Scientist: The target is a DUF2288 domain-containing protein from Pseudomonadota.

Target sequence: MTNPKEILRAKVNLETAQMQWREMQRYFASGAAIFVAPELDLVETAYQMSEDNAPLISQWMAAGQFGKVTDEQAQVWWDADAVLWAVVVSPWVLVQPAGDDN

Starting minibinder: HKAGPSSNERRVEWLIQQLEENRKSKVMIIYAAPELAQLGQADEKLREIILKKLEEVEKQIGKDGDDEEYREERRALIEAAIKKLQ

Modelled complex:
């Protein structure tokens, strides 16, 4: 029997997509877009957020690895026509810089 | 003179709505309450609106049952944001 938490992680992985930042301005303007640092696993971050793991989320926020998308970062991504990894953890949209082609 | 409408007003409105609808989520509170406090410190009109709404959310959390998970932790987070605005 498959572990329910493993099912939830697999669902998050399937819902992760690459999206153009210019298509996400509504989420940025309302404050729903959340930056996830490249060194974090986006799927694991979304899973832990969906589990309401406040201590871990708070730890990531204190480390600067999870937080609001700043106006400066948003401008950089806009100018570059950036493509980001995105996943919805309603009502939020987590966004992470896409790495090099790999 | 009056500054025009700002993205901060939209952010405050949306964050308050999320706190009201999702007050049982600790992650919602740890993310939204500090941002609301920061926005209220930057703009006196927003401060009054935010403070009133945070006090209402704290009161609603206080009415949750004693067996509701993490009730006191959720209240403490809201109270911390309130104290920054008082």
């Amino acid at each position: 029997m498959t572990n329910p938490k493993e099912i939830l992680r697999a669902k998050v992985n399937l819902e992760t997509a690459q999206m153009q930042w210019r298509e996400m301005q509504r989420y940025f303007a309302s404050g729903a877009a959340i930056f996830v640092a490249p060194e974090l696993d986006l799927v694991e971050t979304a899973y832990q957020m969906s589990e309401d793991n406040a201590p871990l989320i708070s730890q990531w926020m204190a480390a600067g690895q999870f937080g609001k998308v700043t106006d400066e970062q948003a401008q950089v991504w806009w100018d570059a026509d950036a493509v980001l990894w995105a996943v919805v953890v309603s009502p939020w949209v987590l966004v992470q810089p896409a790495g090099d082609d790999n | 003179h009056k500054a025009g409408p700002s993205s901060n007003e939209r952010r405050v409105e949306w964050l308050i709505q999320q706190l009201e609808e999702n007050r049982k989520s600790k992650v919602m509170i740890i993310y939204a309450a500090p941002e609301l406090a920061q926005l209220g410190q930057a703009d006196e009109k927003l401060r009054e609106i935010i403070l009133k709404k945070l006090e209402e959310v704290e009161k609603q959390i206080g009415k949750d049952g004693d067996d509701e998970e993490y009730r006191e932790e959720r209240r403490a987070l809201i109270e911390a944001a309130i104290k920054k605005l008082q």

Colleague: The structures and binding effects described here may be plausible, but they are predictions, not measurements.

Scientist: What does V27G do to the starting binder?

Colleague: It is predicted to diminish binding sharply. In the second helix, binder V27 rests against target M49, D52, A54 and I57 and forms a backbone hydrogen bond to D52. With glycine, no reliable bound arrangement emerges. Removing the whole side chain probably costs both packing and helix stability.

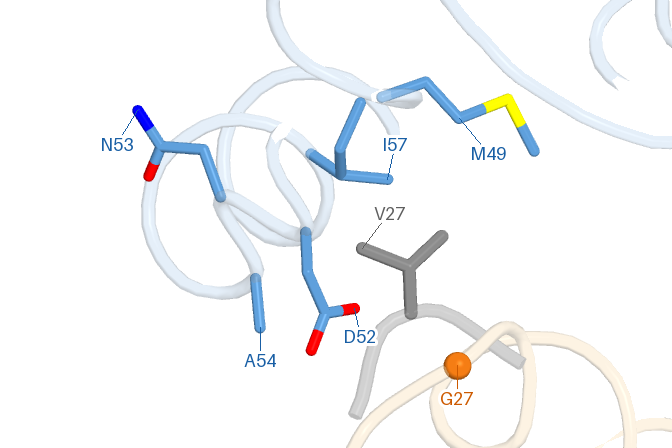
V27G, laid onto the parent's pose near target M49, D52, A54 and I57, with the old side chain gray, the new residue orange and the target blue. Throughout, dashed lines are the polar contacts of just the one model drawn; the description keeps to bonds found in a majority of the models.

Scientist: And Y31S, on the same helix?

Colleague: That is predicted to be strongly deleterious. Binder Y31 lies among target I34, M61, F66, G67, K68 and W92, and hydrogen bonds to the K68 backbone. The serine design cannot be placed with confidence. A small polar side chain presumably leaves this largely hydrophobic site unfilled.

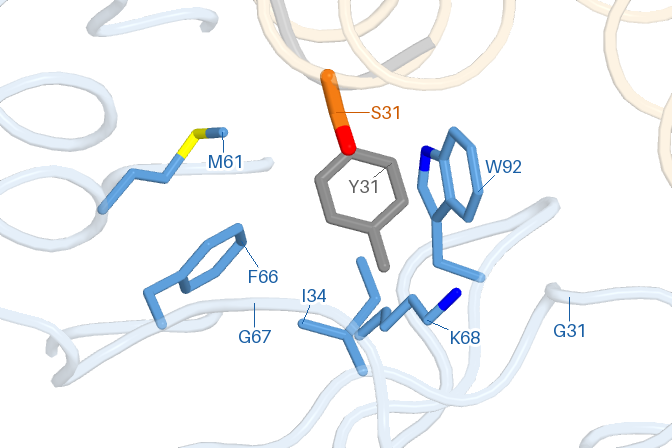
Y31S, laid onto the parent's pose near target I34, M61, F66, K68 and W92.

Scientist: How does K26H fare?

Colleague: The prediction is for diminished binding. Histidine keeps the backbone hydrogen bond to target D52 and the contact with target A54, but the lysine's salt bridge to D52 becomes a hydrogen bond. Binder Y31 also loses target M61, F66 and its bond to the K68 backbone, while binder R11 gains a bond to the target F28 backbone. The cost may therefore extend beyond the mutated site.

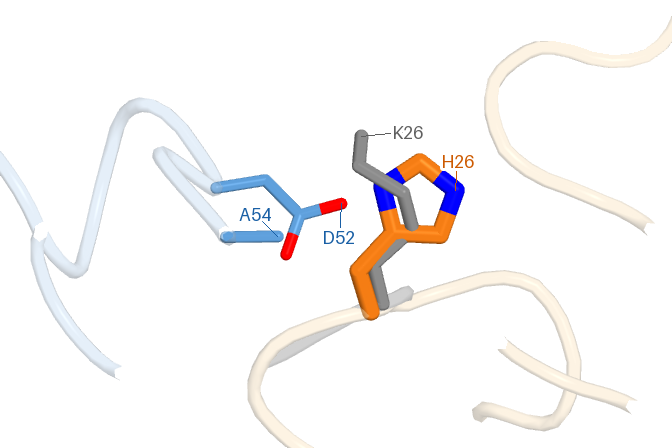
K26H beside target D52 and A54.

Scientist: What about R11Y, W14Y and Y31F together?

Colleague: The combination is predicted to be highly deleterious. In the parent's first helix, R11 forms a salt bridge with target D71, and W14 covers target S30, G31, A32, P91 and W92. The mutations remove that charge, shrink the ring at 14 and delete the hydroxyl at 31. No dependable complex results, and the blame can't be assigned to any one of them.

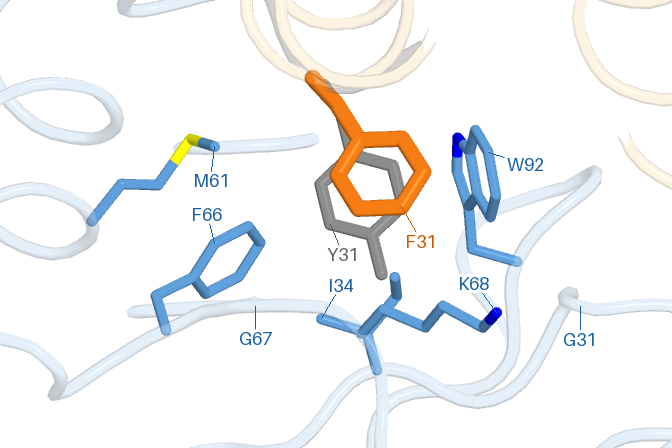
Y31F, laid onto the parent's pose near target I34, M61, F66, K68 and W92.

Scientist: Suppose the only mutation is W14F.

Colleague: It is predicted to boost binding, and this design becomes the parent. Phenylalanine reaches the same target residues as tryptophan: S30, G31, A32, P91 and W92. Binder Q18 gains contact with target W92 and binder E35 packs against target K68, although binder M28 loses target P91. The smaller ring may fit this patch more comfortably, letting its neighbours settle in.

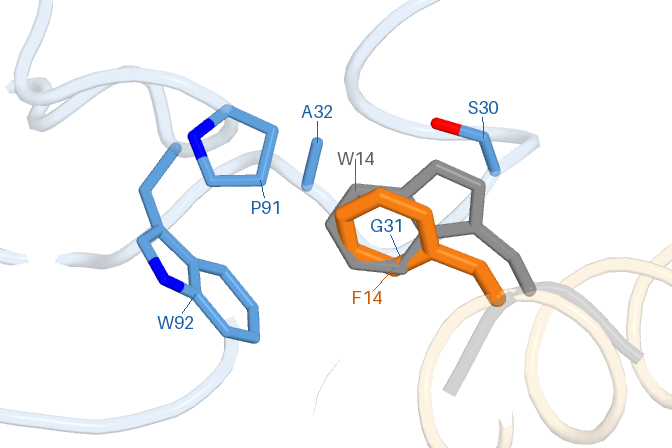
W14F beside target S30, G31, A32, P91 and W92.

Scientist: With F14 in place, what does V27A do?

Colleague: Binding is predicted to diminish. Alanine keeps target D52, including the backbone bond, and I57, but gives up M49, N53 and A54. Binder M28 also loses target W92, and binder I30 loses target I57. In this parent, the valine's branches seem to help seat the surrounding helix.

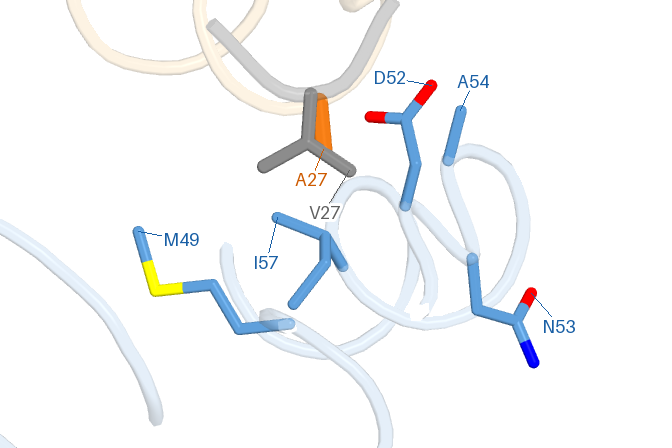
V27A beside target M49, D52, N53, A54 and I57.

Scientist: And F14V?

Colleague: A large drop in binding is predicted. Of the patch that phenylalanine covers, valine touches only target S30. Binder M28 regains target P91, but binder Q18 loses target W92. A short, branched side chain probably can't span the distance from S30 to the proline and tryptophan.

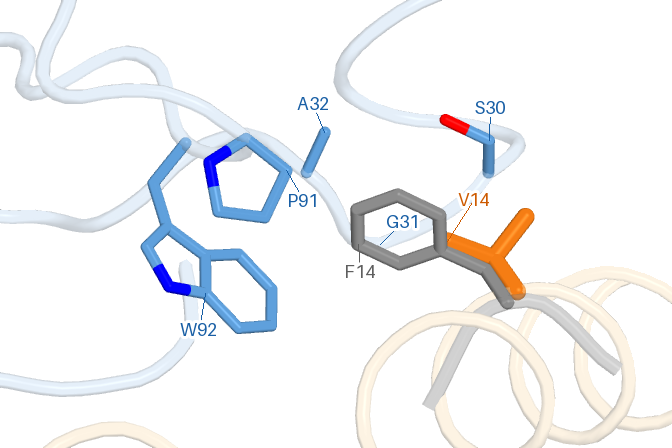
F14V beside target S30, G31, A32, P91 and W92.

Scientist: What happens with K26A?

Colleague: It is predicted to be deleterious. The backbone bond to target D52 survives, but the lysine's packing against target D52 and A54 goes. Binder Y70 picks up target A54 and P55, while binder I30 and E35 lose packing on target I57 and K68, respectively. Lysine has no salt bridge in this parent, so its long side chain may matter as well as its charge.

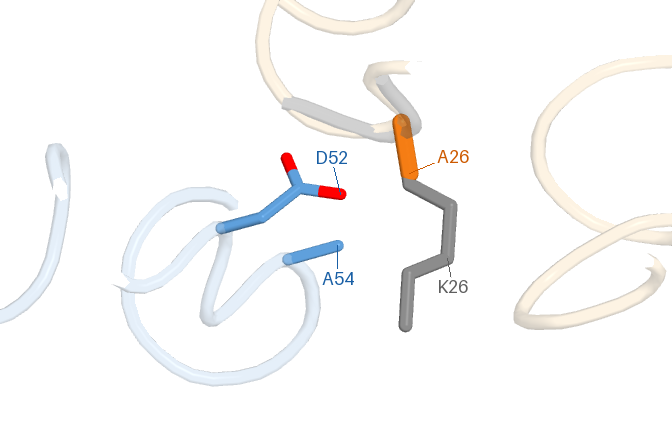
K26A beside target D52 and A54.

Scientist: How about H1S, S7P and Y31W?

Colleague: Together they are predicted to diminish binding. Binder H1, at the chain's tip, touches target W78, and binder S7, in the first helix, only grazes target A29. Neither replacement holds a lasting contact. Tryptophan at 31 occupies the tyrosine's site but lacks its hydrogen bond to the target K68 backbone. Binder R11, Q18 and I30 lose some packing too. The missing bond could contribute, but this design doesn't isolate it.

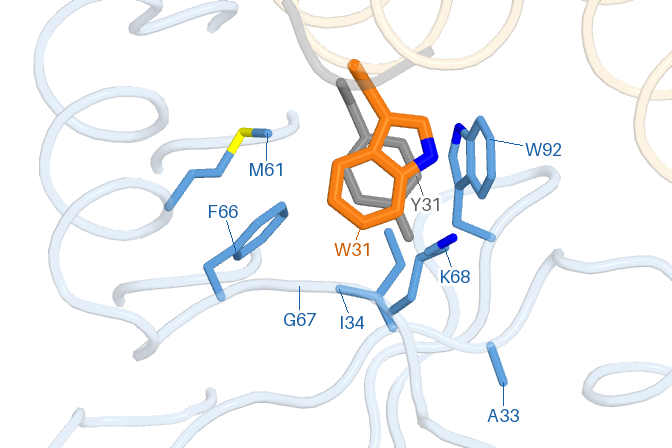
Y31W beside target I34, M61, F66, K68 and W92.

Scientist: And Y31W combined with F14N and E35Q?

Colleague: That design is predicted to be severely deleterious. Asparagine at 14 reaches only target S30. Binder W31 hydrogen bonds to the backbone of target G31 instead of K68, and misses target M61. Binder Q35, on the second helix, still touches target K68 but forms no salt bridge. The retreat at 14 resembles F14V and is a likely contributor, though the other mutations may add to it.

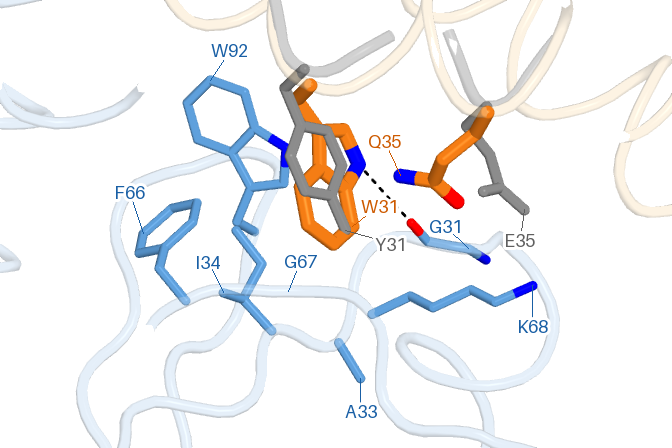
Y31W and E35Q near target G31, I34, F66, K68 and W92.

Scientist: What do F14Y, K26L and V27A do as a set?

Colleague: They are predicted to diminish binding greatly. Tyrosine keeps target S30 and A32 and hydrogen bonds to the P91 backbone, but no longer packs against G31, P91 or W92. Binder L26 loses packing on target D52, while binder A27 touches only D52. Both keep their backbone bonds. Since V27A alone is predicted to be deleterious in this parent, the tyrosine's share is uncertain.

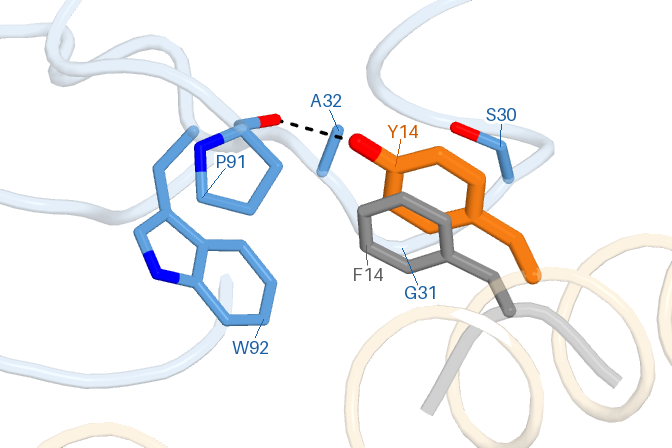
F14Y beside target S30, G31, A32, P91 and W92.

Scientist: What about S25R, M28D and G62A?

Colleague: This set is predicted to be beneficial, and the design becomes the parent. In the loop before the second helix, binder S25 hydrogen bonds to target D52. Arginine instead lies against D52 and reaches the backbones of target M49 and S50. Binder D28 keeps the methionine's contact with target W92 and adds a hydrogen bond to it. Binder Y70 gains a bond to target D52, while binder K26 stops packing there. Position 62 has no persistent target contact, though alanine might steady the third helix. The new polar bonds are a plausible explanation, but no single mutation can take the credit.

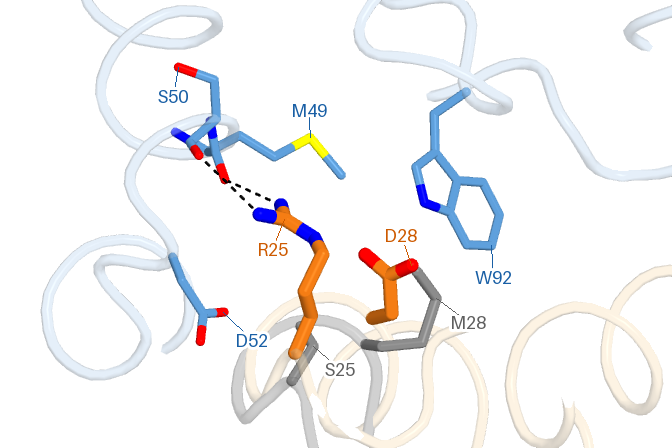
S25R and M28D beside target M49, S50, D52 and W92.

Scientist: What does V27A do in this parent?

Colleague: Here it is predicted to be neutral, so the parent keeps valine. Alanine loses target N53 and A54, and binder I30 loses target I57. This time, however, alanine holds target M49 along with D52 and I57. The new bonds on either side may brace the segment, making it less dependent on valine.

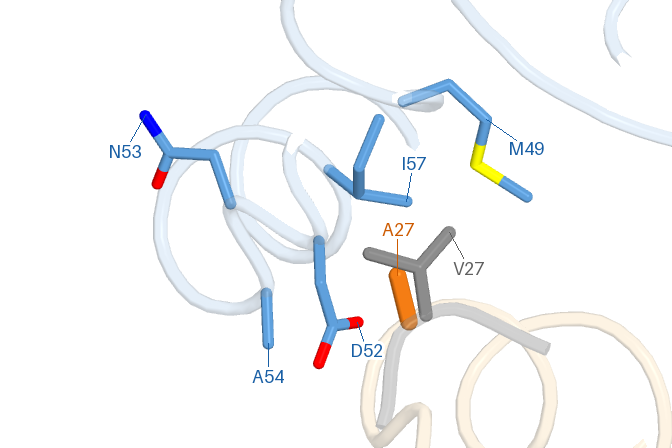
V27A beside target M49, D52, N53, A54 and I57.

Scientist: And Q17E?

Colleague: Essentially no change in binding is predicted. Binder position 17 is on the first helix, but neither glutamine nor glutamate engages the target consistently, so the added charge probably has little to act on.

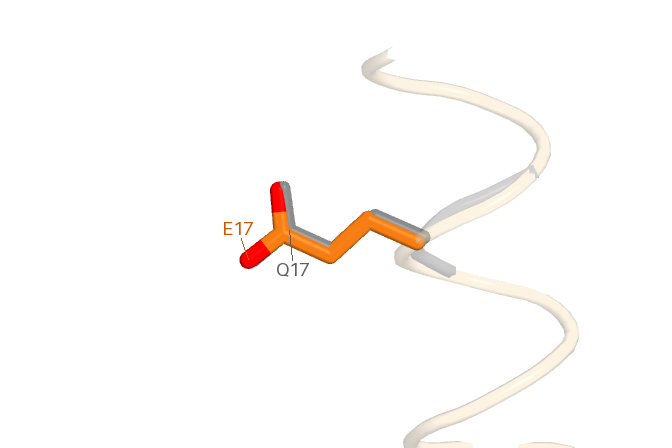
Q17E, with no target residue close enough to be drawn.

Scientist: How does E35Q do by itself?

Colleague: It is predicted to be neutral, and the parent keeps glutamate. The salt bridge to target K68 gives way to simple packing against that lysine. The charge pair appears dispensable here, perhaps because water competes for both partners.

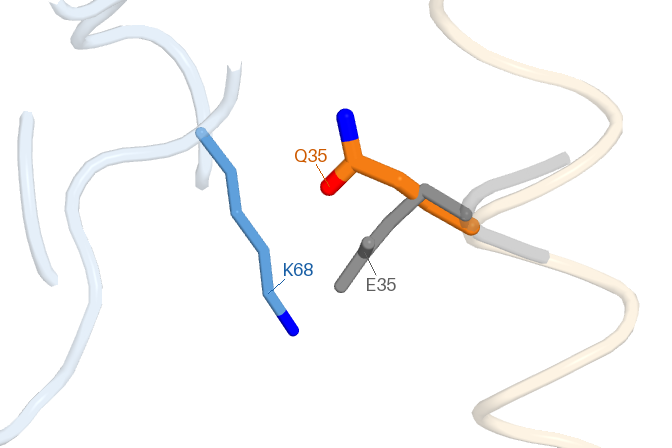
E35Q beside target K68.

Scientist: What if F14W restores the original ring?

Colleague: The reversal is predicted to diminish binding. Tryptophan covers the same target patch, yet binder Y31 loses target M61 and its hydrogen bond to the target K68 backbone. The bulkier ring may shift how the second helix sits. Phenylalanine is thus favored over tryptophan in both backgrounds.

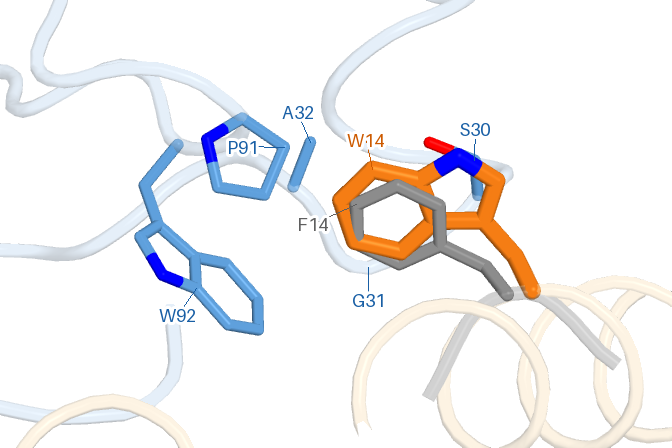
F14W beside target S30, G31, A32, P91 and W92.

Scientist: What about V27A with I30L and E73A?

Colleague: Their net effect is predicted to be neutral, and none is carried forward. Binder A27 keeps target M49 and D52 but loses N53, A54 and I57. Leucine at 30 meets target A54, I57, S58 and M61, just as isoleucine does, which suggests either hydrophobic shape can serve. Position 73, on the binder's fourth helix, makes no regular target contact before or after.

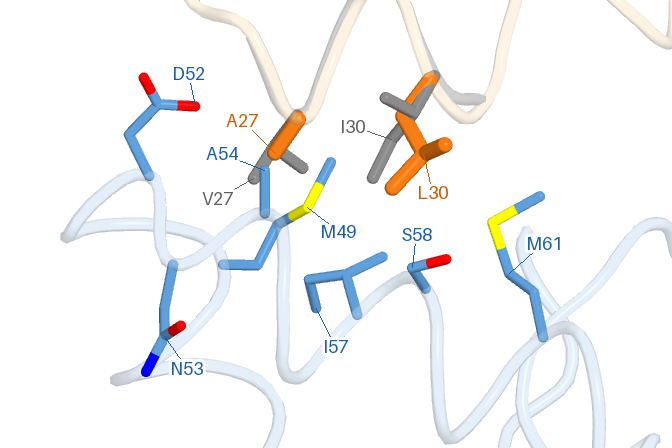
V27A and I30L beside target M49, D52, A54, I57, S58 and M61.

Scientist: And F14L?

Colleague: It is predicted to be strongly deleterious. Leucine retains only target S30, and the contacts around it rearrange. Binder L15 loses target W92, and binder R11 trades target F28 and S30 for K68. Binder Q18 and N22 find new contacts with target G31 and P91, respectively, apparently without compensating. Taken with valine, this suggests the patch needs a flat ring and that hydrophobicity alone is insufficient.

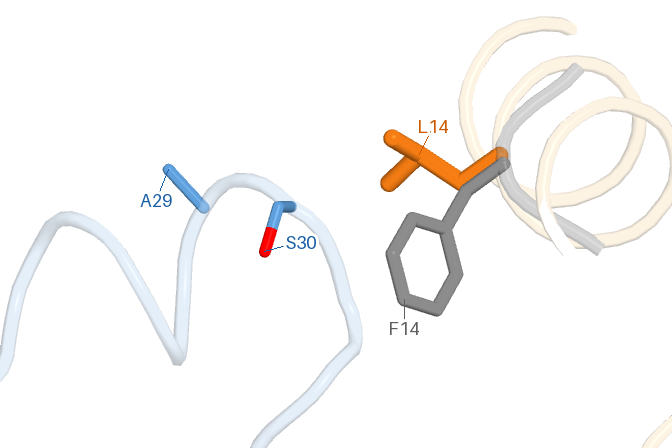
F14L near target A29 and S30, with the parent laid onto the new pose.

Scientist: What does R11K do?

Colleague: Binding is predicted to stay about the same, so the parent stands. Arginine hydrogen bonds to the target F28 backbone, touches target S30 and pairs with target D71, but also sits near the positive target K68. Lysine simply rests against target A29 and S30. Losing that repulsion may offset losing the polar bonds.

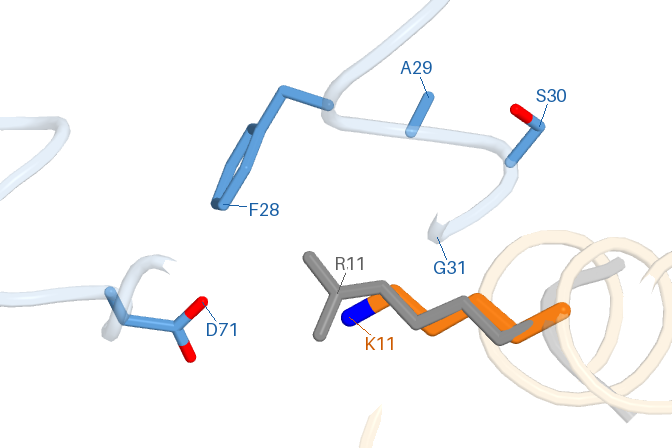
R11K beside target F28, A29, S30, G31 and D71.

Scientist: Which design is best overall?

Colleague: The one carrying W14F, S25R, M28D and G62A. It is predicted to bind far better than the starting binder, and its interface is modelled with confidence.

Final sequence: HKAGPSSNERRVEFLIQQLEENRKRKVDIIYAAPELAQLGQADEKLREIILKKLEEVEKQIAKDGDDEEYREERRALIEAAIKKLQ

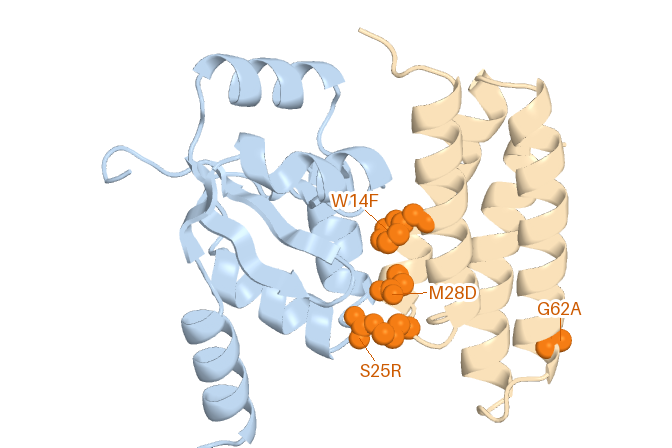
The whole final complex, with the target pale blue, the binder pale orange and side chains that differ from the start as orange spheres.

Scientist: So what does this target want from a binder?

Colleague: The predictions favor two aromatic anchors on the binder. Phenylalanine at 14 spans target S30 through A32, P91 and W92. Tyrosine at 31 fills the site lined by target I34, M61, F66 and W92 and bonds to the K68 backbone.

Around target D52, they favor lysine at binder 26 and a small hydrophobic residue at 27, most reliably valine, both making backbone hydrogen bonds. Binder 30 suits isoleucine or apparently leucine. Arginine at 25 and aspartate at 28 add polar bonds, though they are supported only as a set with A62. The binder's salt bridges from 11 and 35 each look dispensable, and position 17 tolerates a negative charge.

The predictions argue against valine or leucine at binder 14, and less strongly against tryptophan. They also disfavor serine at 31, glycine at 27, and alanine or histidine at 26. Tyrosine or asparagine at 14 and other rings at 31 appear only in combinations predicted to diminish binding, so they remain doubtful choices.